Client: What surface does this minibinder cover on its target, a bacterial DsrE/DsrF-like family protein?

Consultant: A mostly helical face, where lysines and arginines surround small hydrophobic patches. Every structure and binding effect here comes from computation, not measurement.

Client: The target sequence is MQSLIIINDPPYGTERLYNGLRLAHALLKHDSDVTVFLMGDAVIGAKKGQKTPDGYYNAERMVKRVAVKGRVLLCGTCMDARGMTEEEVVDGCERSTMDALAEATVHADRVLVF

The 87-residue starting binder is GAVEITESEKKSGRQKINRIVKMPDGRTFLIFKVSKSKDEVQYYVEDEDDDDIDSDLNFFLTFPKSASEEEILAAIVKVIDEKLAAQ

Predicted complex (target, then binder):
Amino acid sequence: MQSLIIINDPPYGTERLYNGLRLAHALLKHDSDVTVFLMGDAVIGAKKGQKTPDGYYNAERMVKRVAVKGRVLLCGTCMDARGMTEEEVVDGCERSTMDALAEATVHADRVLVF
Amino acid sequence: GAVEITESEKKSGRQKINRIVKMPDGRTFLIFKVSKSKDEVQYYVEDEDDDDIDSDLNFFLTFPKSASEEEILAAIVKVIDEKLAAQ
């Protein structure tokens, strides 16, 4: 089974990226292949160097953990619009395209948008 | 300390499970070998029994490439023990 999770919202300002990544993690434990596609401000969630206080969540940490077992793709034009370079992306995540998103959407058994 | 550490032929998501660790309290941890560089190897350790991705029980450890598998597994179990004790 293939699940696609599309996330549009930034980290820390809302909880949609947080909850989308929590669902991705849980789906991976339920024998689902998972692709997370980060669009718009959500690409910032996969930027290296995020520091949060102890006891607070950290989007970089969560993204890195999802990327171990799943696929994490970032909208390339969204990165460009925000001055975000590939070198700034958390290890295991990939710069991607709308064509790749369309292909993932066509082949997904489930598509959820956050 | 671990009650049992076993090899696995299974995947979790897209990643092969390197080892399964069973702890005395009944918890299970999965170990993934994530990356290698010239000098280092990184492992990801995941609590199979909890769906909270942001838990301190999901963590990465980095070892020198010269470290033996026995040393790596012992170090991972020690960290699991420390994290469980801190809860």

Is Q42N+E46R, in the binder's fourth strand, harmful or helpful to the complex?

Consultant: Very harmful, in the prediction. Binder Glu46 lay against target His25 and Lys29 and formed a salt bridge with Lys69, while binder Gln42 only grazed target Lys64. No reliable pose emerges now. Arginine probably repels the lysines, though the two replacements aren't separated. The starting binder remains the parent, the best design so far.

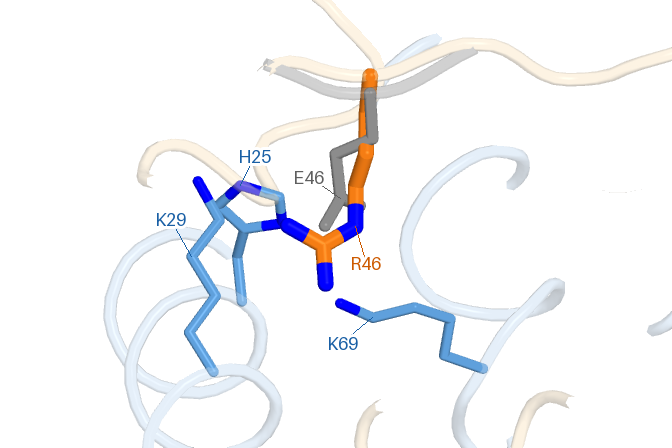
E46R overlaid on the parent's pose near target His25, Lys29 and Lys69, with the old side chain gray, the new one orange and target residues blue. In every panel, a dashed line is a polar contact in that particular model; a bond that most other predictions lack is treated as absent in the text.

Client: True or false: compared with the parent, Y44G changes binding very little.

Consultant: False; predicted binding deteriorates sharply. The binder's Tyr44, on the fourth strand, rested on target Arg65 and Val68. Glycine removes that ring and may loosen the strand, and the binder can't be placed with confidence.

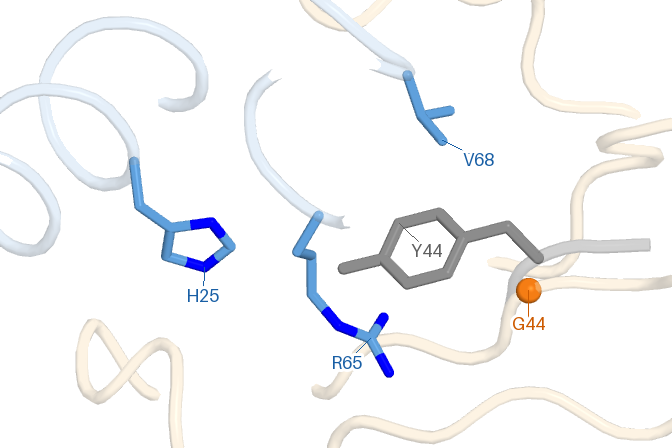
Y44G beside target His25, Arg65 and Val68.

Client: Hypothetically, would R14A+Y44H make binding worse or better?

Consultant: Far worse, as modelled, with no dependable pose. Binder loop residue Arg14 held target Lys69 backbone to backbone and touched Gly70 and Arg71. Alanine shortens that side chain, while histidine offers target Val68 a smaller, more polar ring than tyrosine. Either could be responsible.

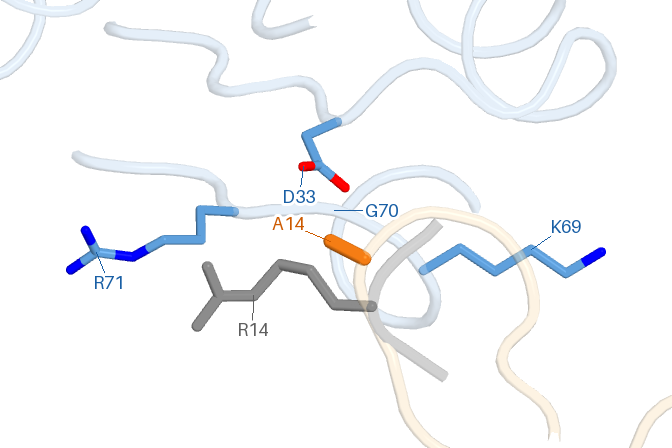
R14A beside target Lys69, Gly70 and Arg71.

Client: Is S12D+I53P, both in loops, harmful or helpful?

Consultant: Predicted to be very harmful. Binder Asp12 trades a hydrogen bond to target Lys69 for a salt bridge. Proline keeps isoleucine's contacts with target Arg22 and His25 but loses its packing against Met62, Arg65 and Val66, and binder Gln15 and Glu46 also lose packing. Those losses plausibly outweigh the new charge pair.

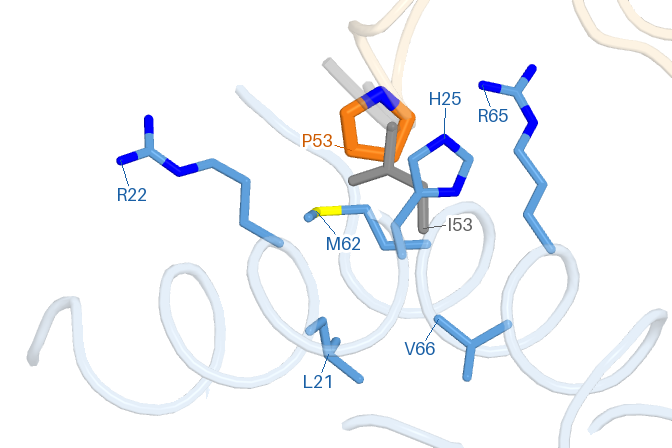
I53P among target Arg22, His25, Met62, Arg65 and Val66.

Client: True or false: the loop replacement D54N makes little difference.

Consultant: False; computed binding improves, and this becomes the parent. Binder Asn54 stays against target Met62 but gives up Tyr57 and a salt bridge with Arg61. Elsewhere a few contacts go, while binder Glu46 gains a salt bridge with target Lys29. The loop may settle differently, but the contacts don't clearly explain the gain.

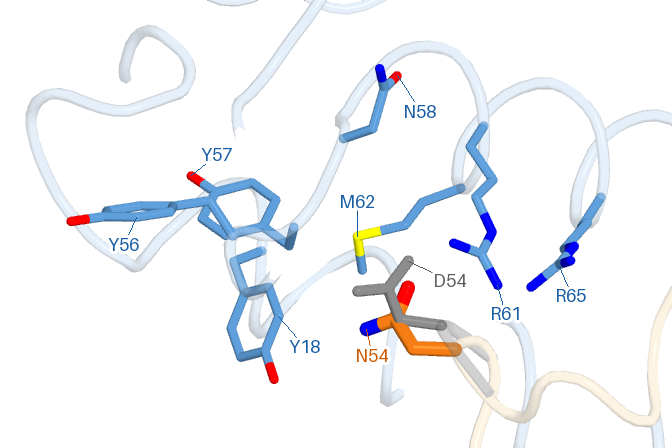
D54N near target Tyr57, Arg61 and Met62.

Client: Would E46D make this new parent worse or better at binding?

Consultant: Worse, by prediction. Aspartate still pairs with target Lys29 and Lys69 but no longer touches His25, and binder Ser12 loses its hydrogen bond to target Lys69. Reach seems to matter as well as charge.

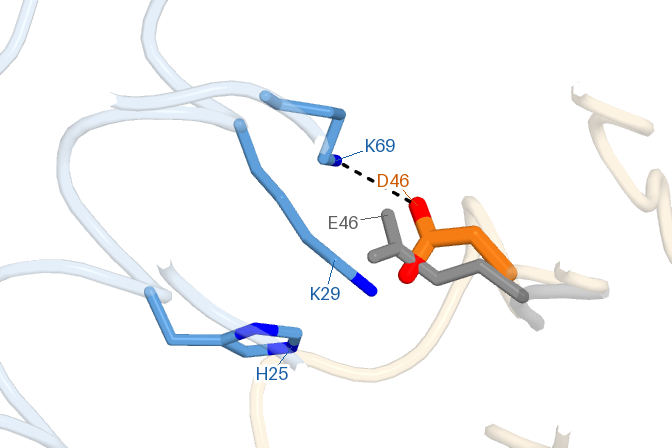
E46D beside target His25, Lys29 and Lys69.

Client: Is Q42E+D51Y harmful or helpful to the complex?

Consultant: Helpful, as modelled, and both carry forward. Binder Glu42 turns a marginal contact with target Lys64 into a salt bridge. In the binder's loop, Tyr51 spreads over target Ala26, Lys29 and His30, where aspartate met only Lys29. Both look suitable, but neither can claim the credit alone.

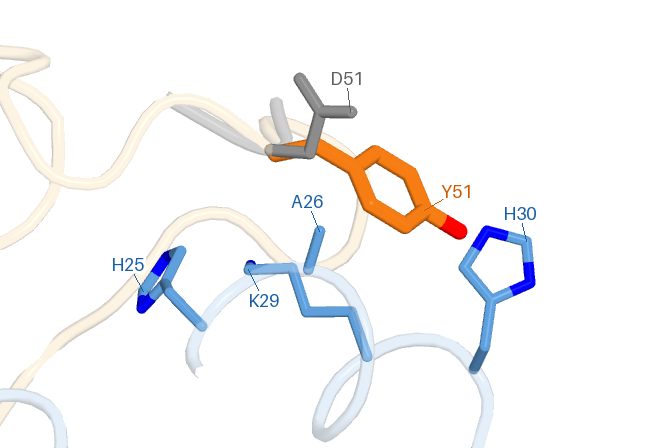
D51Y beside target Ala26, Lys29 and His30.

Client: True or false: E46R alone changes this parent's binding very little.

Consultant: False; predicted binding deteriorates severely. Binder Glu46 bridged target Lys29 and Lys69, and with arginine there is no convincing pose. This replacement is enough by itself, probably because it puts a positive charge between two others.

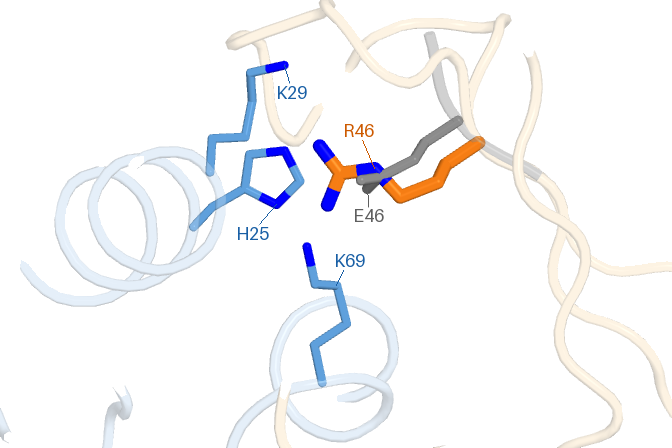
E46R near target His25, Lys29 and Lys69.

Client: Hypothetically, would N58G, in the fifth strand, make binding worse or better?

Consultant: Neither, in the prediction, so the parent stays. Binder Asn58 hydrogen-bonded to target Arg65 through both backbone and side chain. Glycine's backbone bonds to target Arg61 instead, and new hydrogen bonds from binder Gln15, Tyr44 and Asp50 may compensate.

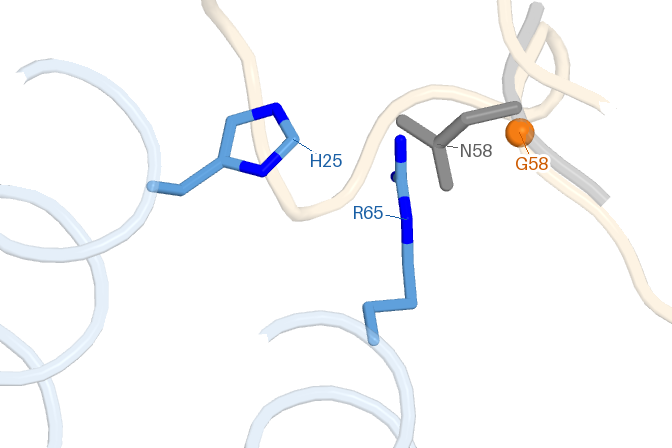
N58G with target His25 and Arg65.

Client: Is S12I+S35A harmful or helpful?

Consultant: Harmful, as computed. Binder Ile12 touches target Lys69 but cannot make serine's hydrogen bond. Binder position 35, in the third strand, has no lasting target contact either way. The lost bond is a plausible cause, though an indirect effect of the alanine remains possible.

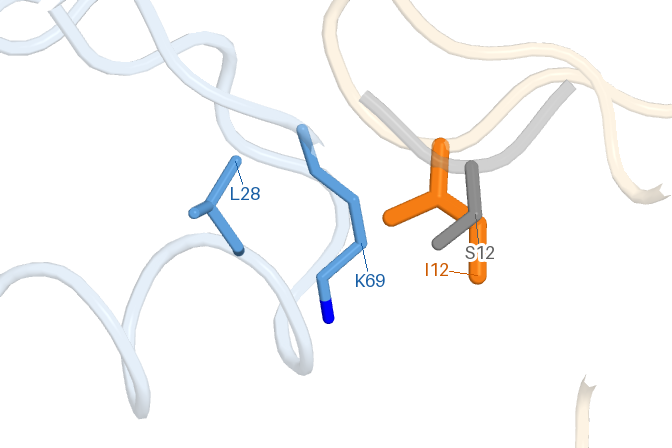
S12I near target Leu28 and Lys69.

Client: True or false: V34A+I53L leaves binding much as it is.

Consultant: False; modelled binding deteriorates. On the binder's third strand, Ala34 hardly reaches target Val68, which valine rested against. Binder Leu53 keeps isoleucine's partners and adds target Leu21 and Val66, so touching more residues doesn't guarantee a better design.

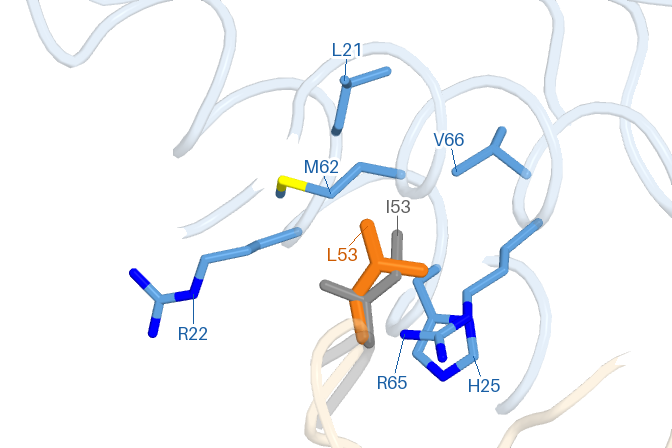
I53L among target Leu21, Arg22, His25, Met62, Arg65 and Val66.

Client: Would V34A alone make binding worse or better?

Consultant: Neither better nor worse is the prediction, and the parent is kept. The contact with target Val68 fades at little cost. That points to Leu53, alone or combined with Ala34, as the previous design's problem. Perhaps isoleucine's branching fits the site better.

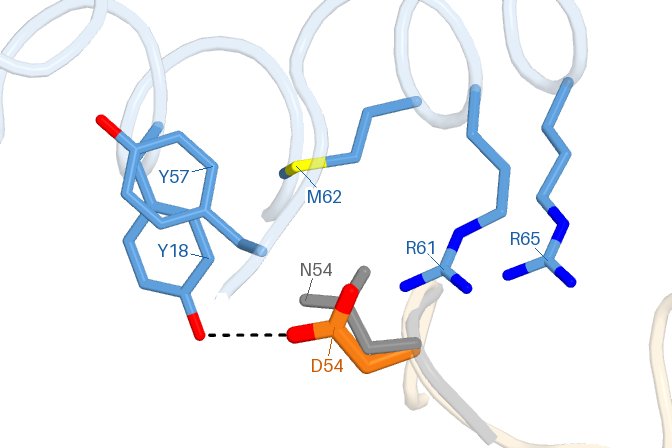
I53L is not drawn here.

Client: Is D49R+N54D, which comes just before V34A alone in the order of designs and uses the same parent, harmful or helpful?

Consultant: Very harmful, as predicted. In the binder's loop, Asp49 only brushed target Lys29, and Arg49 finds no steady partner. Binder Asp54 leaves target Met62 for a hydrogen bond to Tyr18, and binder Glu46 loses its salt bridge with target Lys29. Undoing D54N probably hurts, and extra positive charge may add to it.

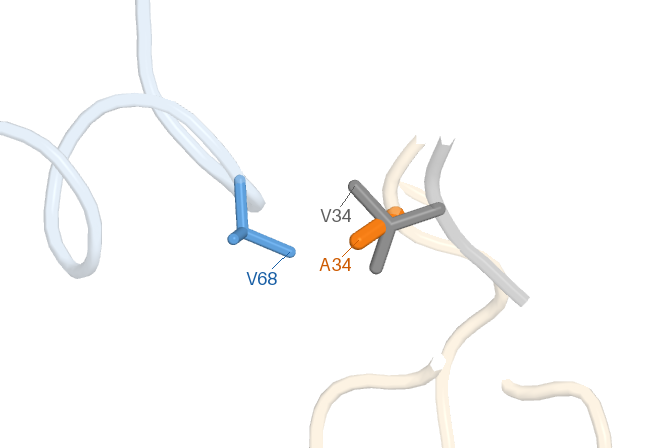
V34A beside target Val68.

Client: True or false: V34E+F60K changes binding very little.

Consultant: False; predicted binding deteriorates greatly, leaving no trustworthy pose. Binder Phe60, on the fifth strand, lay across target Lys64, Arg65 and Val68. Both replacements bring charge to the hydrophobic Val68, and the new lysine also faces positive neighbours. Their separate effects are unknown.

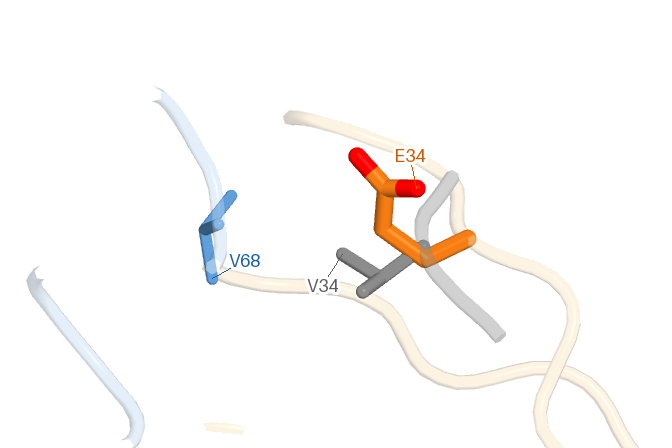
V34E overlaid on the parent's pose beside target Val68.

Client: Hypothetically, would E46Q make binding worse or better?

Consultant: Worse, as computed. Glutamine has glutamate's length without its charge, so salt bridges to target Lys29 and Lys69 give way to a hydrogen bond with Lys69. Binder Asp47 and Asp50 also lose their backbone bonds to target Lys29. The charge appears to organize this patch.

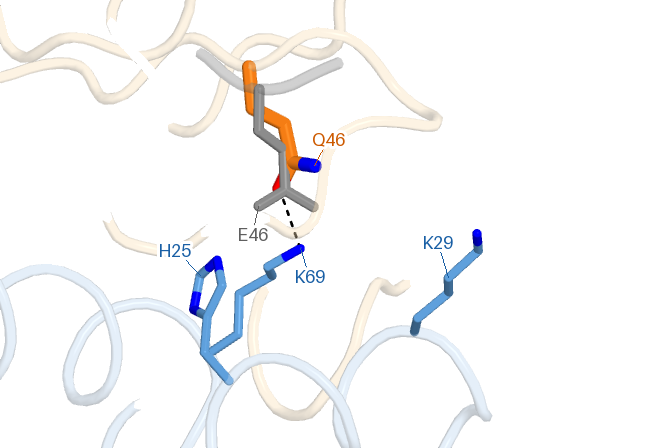
E46Q beside target His25, Lys29 and Lys69.

Client: Is R14G+Y51D harmful or helpful?

Consultant: Harmful, in the prediction. Binder Gly14 keeps the backbone bond to target Lys69 but loses the packing against Lys69, Gly70 and Arg71. Binder Asp51 only skims target His25 and Lys29, giving up tyrosine's broad contact. Either loss could matter.

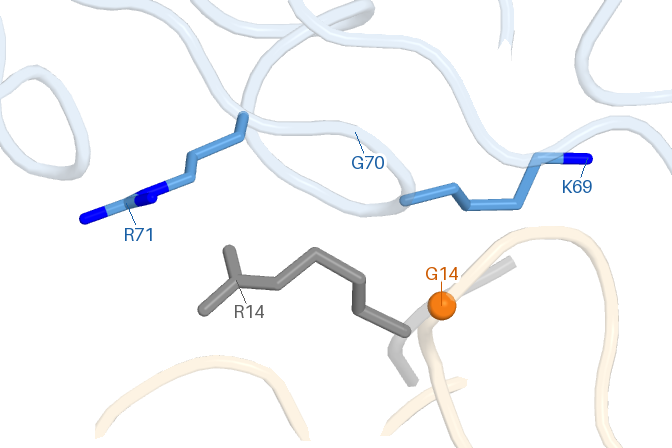
R14G beside target Lys69, Gly70 and Arg71.

Client: Which design is best overall?

Consultant: The one carrying Q42E+D51Y+D54N, predicted to bind far better than the start, with a confidently modelled interface. Its sequence is GAVEITESEKKSGRQKINRIVKMPDGRTFLIFKVSKSKDEVEYYVEDEDDYDINSDLNFFLTFPKSASEEEILAAIVKVIDEKLAAQ

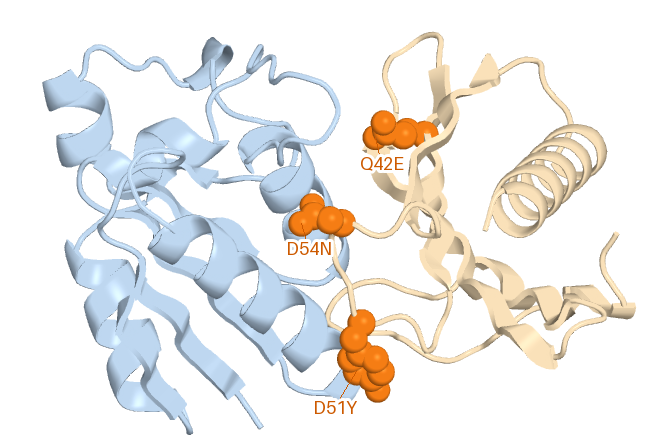
The final complex, with the target pale blue, the binder pale orange and side chains that differ from the start as orange spheres.

Client: So what does this target want from a binder?

Consultant: The predictions favor glutamate at binder position 46, between target Lys29 and Lys69; shorter, neutral or positive side chains fare worse. They favor aromatic Tyr44 and probably Phe60 over target Arg65 and Val68, isoleucine at binder position 53 against target Arg22, His25 and Met62, and neutral asparagine at 54.

Judging from paired replacements, they also favor binder Glu42 facing target Lys64, binder Tyr51 covering target Ala26, Lys29 and His30, and binder Ser12 bonding to target Lys69. Binder positions 34 and 58 tolerate smaller residues. Avoid positive charge facing the lysines, charged groups against target Val68, and stripping away the aromatic packing.